The target was the OCT domain of the GTPase Obg from Lactobacillus johnsonii.

Target sequence: YKKPEDEGFKVERTGEHSFVVTGNKLERLVQRTNLDHTDGIMLLARKLKRLGVDEALRENGAVTGDDVSIADFTFEFVD

Starting antibody Fv, numbered sequentially along each chain: VH: QVQLQESGPGLVKPSQTLSLTCSFSGFSLTGRNLGVGWIRQPSGKGLEWLAYIYSSGNTYYNPSLKSRLTISKDTSKNQVSLKITSVTAADTAVYFCARVMTRGPRYWGQGTLVTVSS VL: DIQMTQSTSSLSASVGDRVTITCRASQRLSNDLAWYQQKPGKAVKLLIYYVSILRSGVPSRFSGSGSGTDYTLTISSLQQEDFATYFCQQTEDYPLTFGQGTKLEIK

The predicted pose of the binder on its target:
């Protein structure tokens, strides 16, 4: 008996300087975080790093300054 | 590469409507926090935020000019337009468009000078 | 409305100097503060956002600090290309507002 594997995420390059990250858990995290202000954005950044999103972006060729979109929100990658 | 370029009339007579166009490339307006905005700078003066339009179509205006400002977008042309009605000499400025992320203008155009004069 | 004040409109300095430019908000910000550089005939350049986060491609001699109502931009060792006008901006609340600017000139 296997547990469902719905907690992963996928990184895709969408342009020379742009990426999208998809995954149900990450998208819900973005949607429930208050991203209008710095505190919420920094909290999200720490959670993404802990979940391995930064490393996955780096492995897919992201560099500081690239656009990264998760759900309906876009931020700049900072390595 | 993200690029934005303003175009406008250069010279406008008082009481007329000033129309500006921002043509952009290197990004799409798909995130809710992404937009294009207009900021102006009178000669030797500071920067004044005018208006933002976001990917959703939501608009925000400087309340000191709100009744005179209209911002709109044409996503098929990658363009954002600003109109300012009933212009006076006080509207003489360099006008910049910028790509907005959340609320910050992170990529700016070179600016276009508009002079309001008889 | 939140007013941003840069009390120094012009500042003279020499290459190699440490320069500090200050910015004061009329009410407390939740770190929604950015710094911009403007040179004549050039697009305005974002240097720092969220008080202290350096934009990609901005030299490490630039740094930002502050909290509450008082914020600073520091250039640790001024270079020839740093002579420009510097603006702070709050992104805390609409209407979005800039400081009046501080022009950094060659002494």
């Amino acid at each position: 008996y296997k547990k469902p594997e719905d907690e992963g995420f996928k990184v895709e390059r969408t342009g020379e300087h742009s990426f999208v990250v998809t995954g149900n858990k990450l998208e819900r995290l973005v949607q429930r975080t208050n991203l209008d202000h710095t505190d919420g954005i920094m909290l999200l950044a720490r959670k993404l790093k802990r979940l391995g999103v930064d490393e996955a972006l780096r492995e897919n060729g992201a560099v500081t300054g690239d656009d990264v979109s998760i759900a309906d929100f876009t931020f700049e990658f900072v390595d | 590469q993200v690029q934005l370029q303003e175009s406008g009339p250069g010279l406008v007579k008082p009481s007329q409507t000033l129309s500006l166009t921002c043509s952009f490339s290197g990004f799409s307006l798909t995130g809710r926090n992404l937009g294009v905005g207009w900021i102006r700078q009178p000669s030797g003066k500071g920067l004044e935020w005018l208006a933002y339009i976001y990917s959703s179509g939501n608009t925000y205006y400087n309340p000191s000019l709100k009744s005179r400002l209209t911002i709109s977008k044409d996503t098929s042309k990658n363009q954002v337009s600003l109109k300012i009605t009933s212009v006076t000499a006080a509207d003489t400025a360099v006008y910049f468009c910028a790509r907005v992320m959340t609320r910050g203008p992170r990529y700016w155009g070179q600016g276009t000078l508009v002079t309001v004069s008889s | 409305d939140i007013q941003m004040t840069q009390s120094t409109s012009s500042l003279s300095a020499s290459v190699g100097d440490r320069v500090t430019i200050t910015c004061r908000a009329s009410q407390r910000l939740s770190n929604d503060l950015a710094w911009y550089q403007q040179k004549p005939g050039k697009a305005v350049k974002l240097l720092i956002y969220y008080v202290s986060i350096l934009r990609s491609g901005v030299p490490s001699r630039f740094s930002g600090s502050g909290s509450g109502t008082d914020y600073t931009l520091t250039i640790s060792s001024l270079q020839q290309e740093d002579f420009a006008t510097y603006f702070c901006q709050q992104t805390e609340d609409y209407p979005l507002t800039f400081g009046q600017g501080t022009k950094l000139e060659i002494k």

None of these binders was made or assayed; all structures and effects on binding are predictions.

## Trial 1: VL Y50N

The VL replacement Y50N, in CDR-L2, gave a predicted loss, so the starting design remained the parent. Tyr50 had rested against target Thr38 and Ile41. Asparagine kept contact with Thr38 and added a hydrogen bond to it, but no longer reached Ile41. The ring's broad nonpolar surface was probably worth more than that bond.

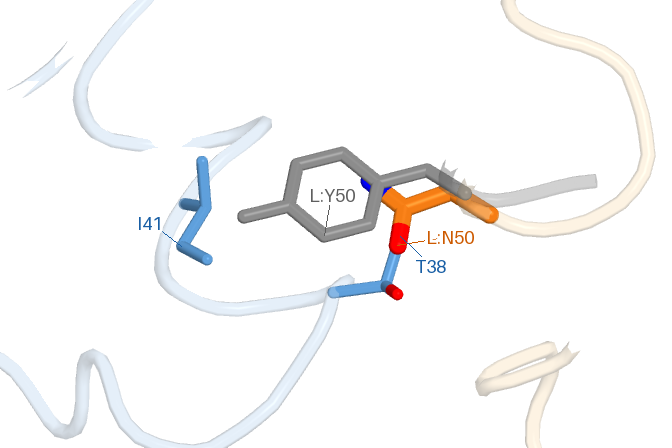
VL Y50N beside target Thr38 and Ile41, with the old side chain gray, the new one orange and target residues blue. Only one of the repeated predictions is pictured each time, with dashes for its possible hydrogen bonds; some don't hold up in repeat predictions, and the text doesn't count them.

## Trial 2: VL R55K

A predicted gain followed R55K in VL CDR-L2, and the replacement was kept. Both arginine and lysine formed a salt bridge with target Glu76, while VL Ile53 lost contact with target Met42. Either positive group could pair with the acid, and the contacts did not explain lysine's advantage.

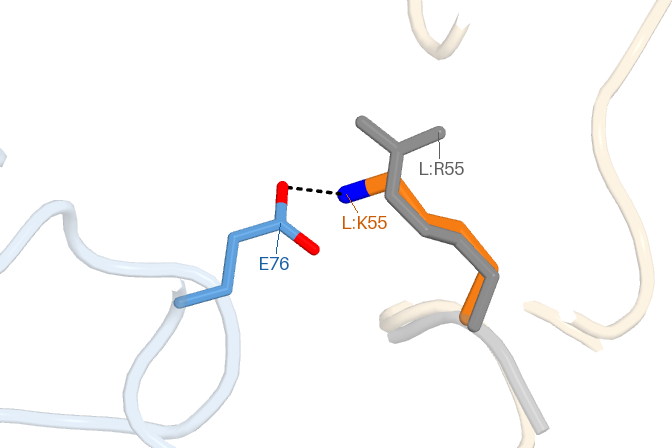
VL R55K with target Glu76.

## Trial 3: VL N31E

In VL CDR-L1, N31E brought a predicted loss and was discarded. Glutamate still lay against target Thr38 but lacked Asn31's backbone hydrogen bond to it. Neighbouring VL Asp32 also lost its hold on target His37 and the Thr38 backbone. A negative charge near target Asp39 may have unsettled the loop.

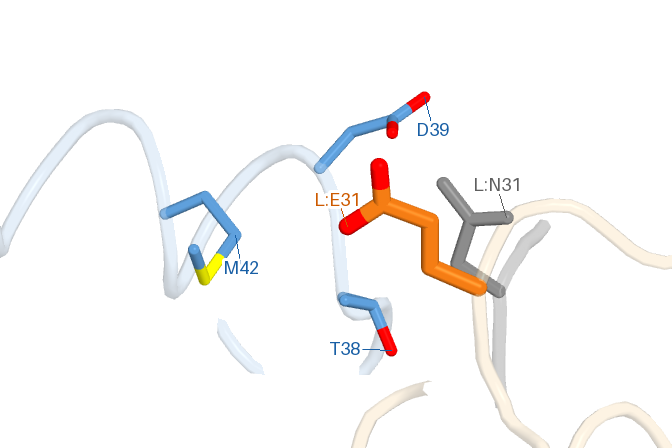
VL N31E near target Thr38, Asp39 and Met42.

## Trial 4: VL E92Y

E92Y, in VL CDR-L3, produced a predicted gain and entered the parent. Glutamate had only grazed target His37, whereas tyrosine settled against it. An aromatic ring offers histidine a broad, flat partner, which plausibly accounted for the benefit.

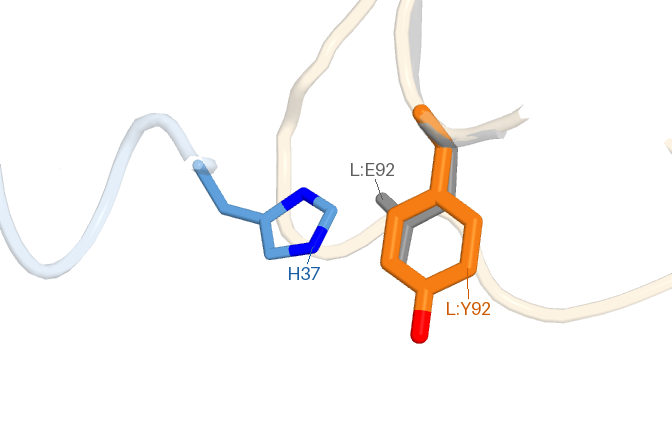
VL E92Y beside target His37.

## Trial 5: VH T102D

The VH CDR-H3 replacement T102D was carried forward with a predicted gain. Threonine had brushed target Leu35, Asp36, Ile41 and Phe73; aspartate sat firmly against Ile41. VH Thr30 gained a backbone hydrogen bond to target Thr74 and VH Arg99 a salt bridge to target Glu76, although VH Leu34 left Thr74. An acid is an unlikely partner for isoleucine, so the benefit may have come from repositioned loops.

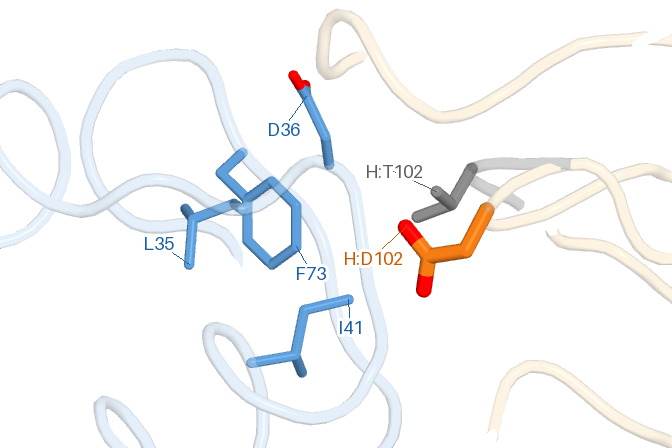
VH T102D among target Leu35, Asp36, Ile41 and Phe73.

## Trial 6: VH L34V and VL L33F

Together, VH L34V in CDR-H1 and VL L33F in CDR-L1 yielded a predicted gain, and both were retained. The shorter valine restored the contact with target Thr74 that leucine had lost. VL position 33 had no stable target contact before or after, and the bridge from VH Arg99 to target Glu76 disappeared. Neither replacement was tried alone, so neither could be given the credit.

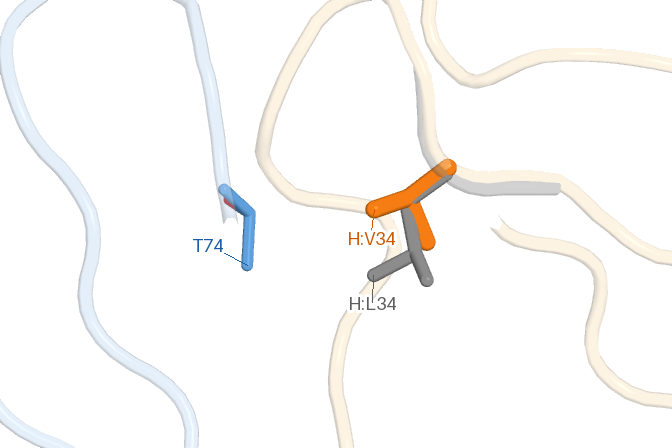
VH L34V with target Thr74.

## Trial 7: VH T30N

Predicted binding was essentially unchanged by T30N in VH CDR-H1, and the parent kept threonine. Both residues made the same backbone hydrogen bond to target Thr74, suggesting that the side chain mattered little.

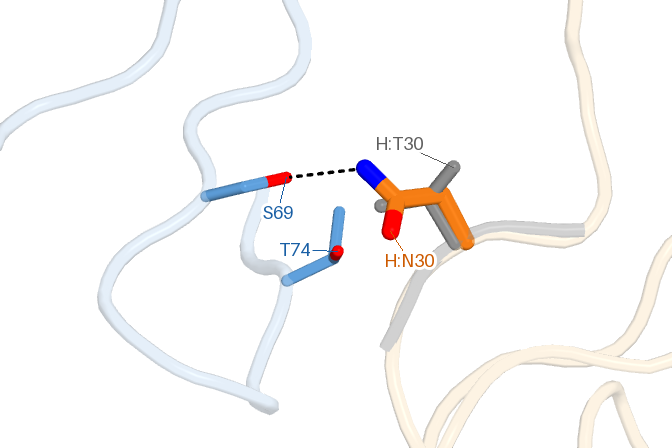
VH T30N near target Ser69 and Thr74.

## Trial 8: VL D32L and Y49N

Combining VL D32L in CDR-L1 with VL Y49N in the framework caused a large predicted loss, and both were dropped. Asp32 had hydrogen-bonded to target His37 and Thr38; leucine, whose side chain cannot do so, merely leaned on Thr38. Tyr49 had skimmed target Glu76 and Val78, and asparagine made no lasting contact.

Hydrogen bonds to the target from VH Thr30, VH Arg103 and the VL Asn31 backbone also vanished. Disruption of the polar network was a likely cause, although the framework replacement could have contributed.

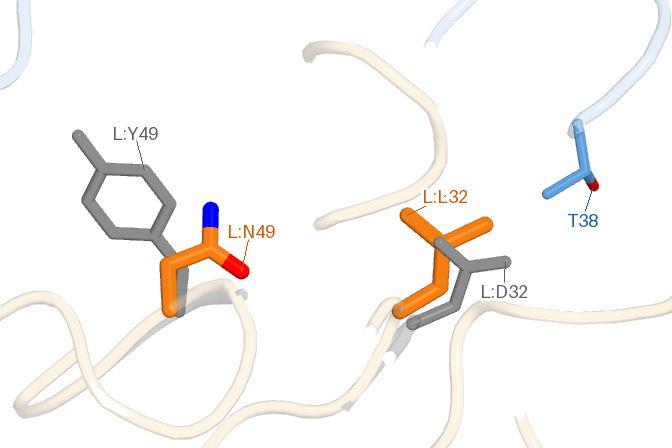
VL D32L and Y49N with target Thr38, the old binder overlaid on the new pose.

## Trial 9: VH G31A

G31A in VH CDR-H1 was set aside after a predicted loss. Glycine had lightly touched target Asp72, Phe73 and Thr74, and alanine pressed against the latter two. However, backbone hydrogen bonds from VH Thr30 to target Thr74 and from VL Asn31 to target Thr38 were lost. Making room for the methyl group may have shifted the binder.

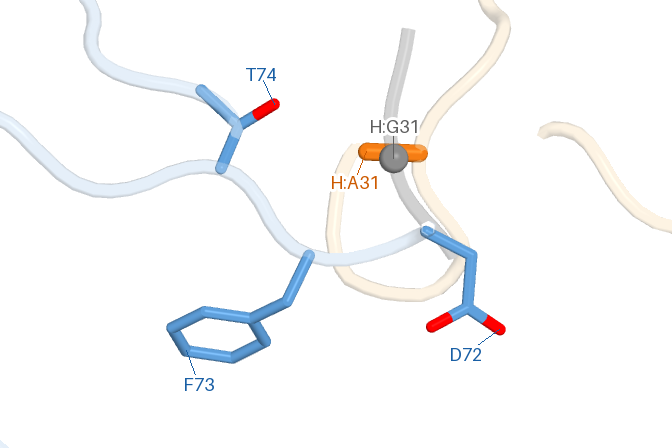
VH G31A beside target Asp72, Phe73 and Thr74.

## Trial 10: VH T30Q and VL D32E

Pairing VH T30Q with VL D32E led to a predicted loss, leaving the parent as it was. Gln30 preserved the backbone bond to target Thr74. Glu32 lost aspartate's hydrogen bonds and only grazed target Asp36, His37 and Thr38, while VL Asn31 came away from Thr38. The longer acid probably fitted poorly despite its identical charge, though this trial did not isolate it.

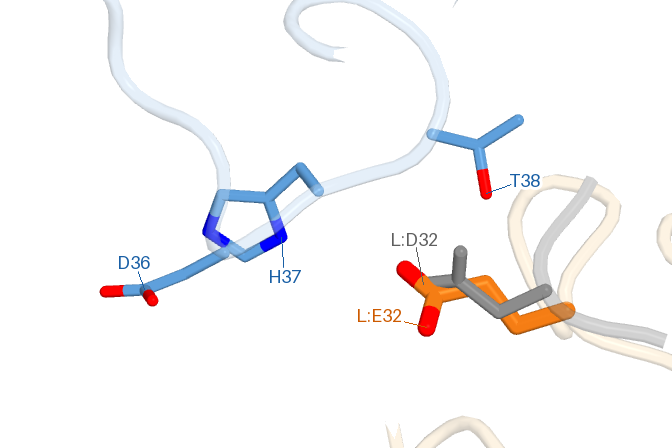
VL D32E near target Asp36, His37 and Thr38.

## Trial 11: VL N31L

VL N31L resulted in a predicted loss and was not kept. Leucine stayed against target Thr38 but gave up the backbone hydrogen bond to it and the bond to target Asp39. VH Met101 also parted from target Thr74, and VH Arg103 lost its bond to target His37. Similar size without polarity seemed insufficient.

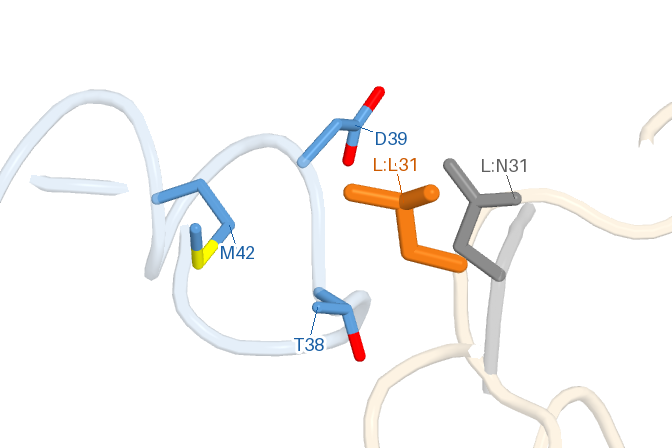
VL N31L with target Thr38, Asp39 and Met42.

## Trial 12: VL N31Q

With VL N31Q, predicted binding stayed about level, and the parent stood. Glutamine preserved both the packing and the backbone hydrogen bond at target Thr38. It lacked the bond to target Asp39, which therefore appeared dispensable.

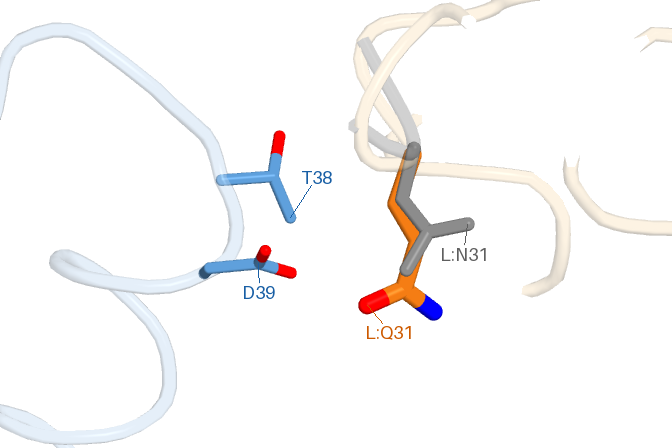
VL N31Q beside target Thr38 and Asp39.

## Trial 13: VL Y92Q

A predicted loss came with VL Y92Q, so tyrosine stayed. Glutamine did not maintain the ring's contact with target His37. VH Arg103 lost its bond to that histidine, and contacts from VH Met101 and VL Asn31 slipped too. The ring may have helped to steady the wider interface.

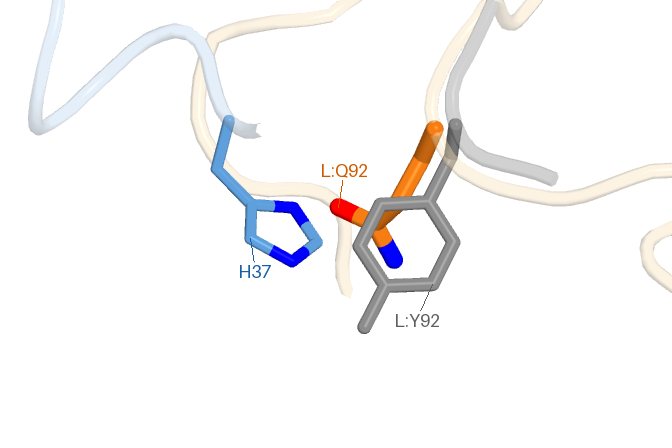
VL Y92Q with target His37.

## Trial 14: VL N31T

The replacement VL N31T showed a predicted loss and was discarded. Threonine kept the backbone bond to target Thr38 and added another hydrogen bond there, but lost the packing on Thr38 and the bond to target Asp39. VH Met101 also left target Thr74. Of the residues tried here, only the two amides combined packing with the backbone bond, perhaps explaining their advantage.

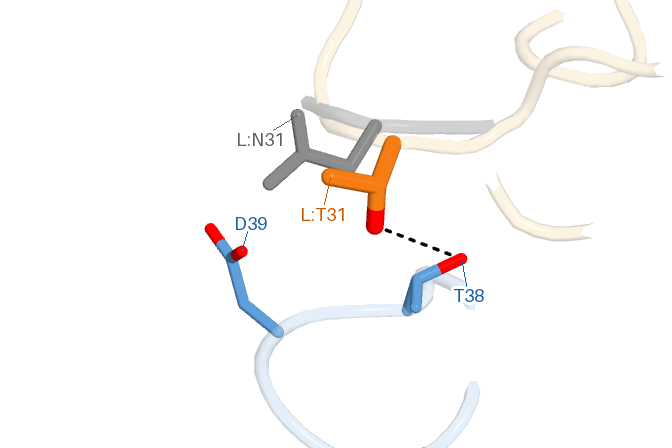
VL N31T near target Thr38 and Asp39.

## Trial 15: VH T30R

VH T30R made no appreciable predicted difference and was not adopted. Arginine retained the backbone bond to target Thr74 and also reached target Ser69. As with asparagine, the backbone interaction seemed to be what counted.

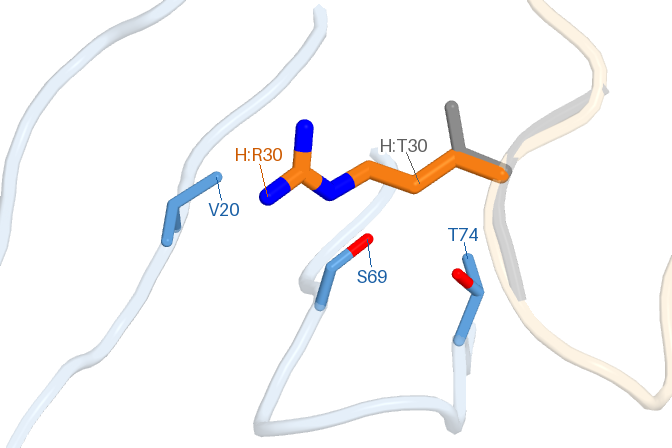
VH T30R among target Val20, Ser69 and Thr74.

## Trial 16: VH D102I

For VH D102I the outcome was a predicted loss, and aspartate remained. Isoleucine kept the contact with target Ile41 and added target Phe73, while VL Tyr50 lost a contact with target Met42. The local contacts did not explain the result, since a nonpolar residue should suit those neighbours. Aspartate may instead have favored a useful loop shape.

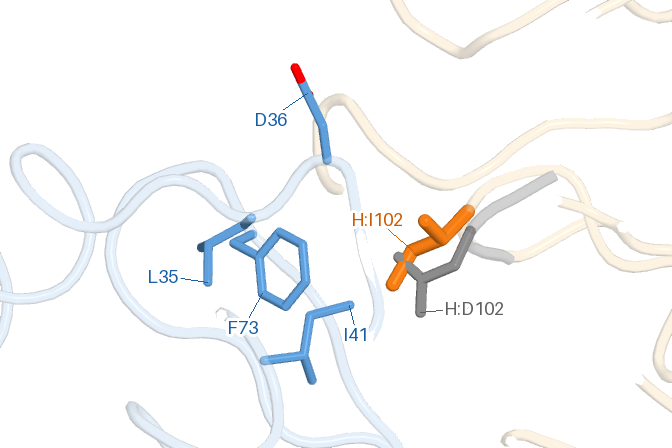
VH D102I with target Leu35, Asp36, Ile41 and Phe73.

## Trial 17: VL Y92L

VL Y92L was dropped after a predicted loss. Unlike tyrosine, leucine made no stable contact with target His37, and both VH Arg103 and VL Asp32 lost their hydrogen bonds to it. New contacts, including a bond from VL Ser30 to target Asp39, did not compensate. Alongside glutamate and glutamine, this suggested that the position needed a ring more than simple hydrophobicity.

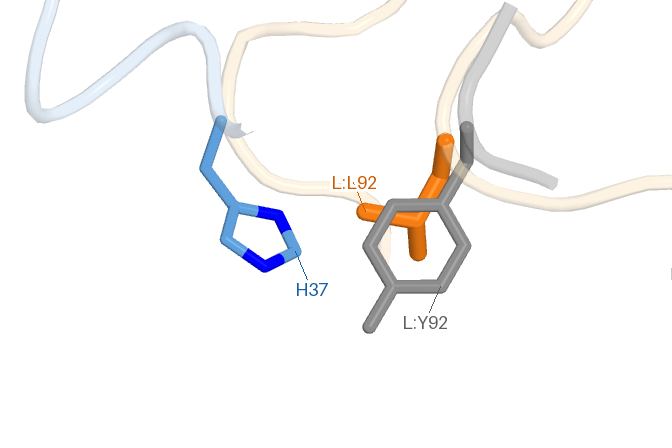
VL Y92L beside target His37.

## What the predictions favor

The best design was the parent formed in trial 6. It carried VH L34V and T102D with VL L33F, R55K and E92Y, for a large predicted gain over the start and a confidently modelled interface.

Final sequence: VH: QVQLQESGPGLVKPSQTLSLTCSFSGFSLTGRNVGVGWIRQPSGKGLEWLAYIYSSGNTYYNPSLKSRLTISKDTSKNQVSLKITSVTAADTAVYFCARVMDRGPRYWGQGTLVTVSS VL: DIQMTQSTSSLSASVGDRVTITCRASQRLSNDFAWYQQKPGKAVKLLIYYVSILKSGVPSRFSGSGSGTDYTLTISSLQQEDFATYFCQQTYDYPLTFGQGTKLEIK

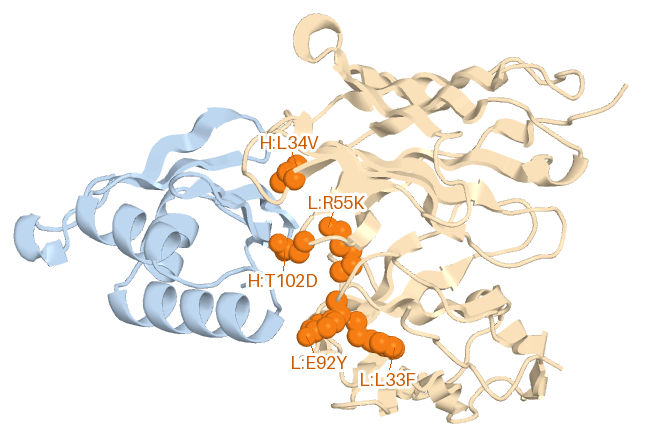
The final complex, with the target pale blue, the binder pale orange and side chains that differ from the start as orange spheres.

Around target His37, Thr38, Ile41 and Met42, the predictions favored aromatic rings flanking closely fitted polar groups: tyrosine at VL 50 and 92, and an amide at VL 31. Aspartate at VL 32 also appeared important, although it was replaced only in paired trials.

Along target Asp72 to Glu76, they favored glycine at VH 31 and tolerated several polar side chains at VH 30. Valine at VH 34 was supported only together with phenylalanine at VL 33. Aspartate was preferred at VH 102, and lysine at VL 55 opposite target Glu76. VH Arg32, Arg99 and Arg106 paired with target Asp72, Asp67 and Glu76 respectively, while VH Asn33 and Met101 supplied packing, but these five were never varied.

The predictions argued against removing either tyrosine ring, putting anything but an amide at VL 31, or adding nonpolar contact at the expense of existing hydrogen bonds.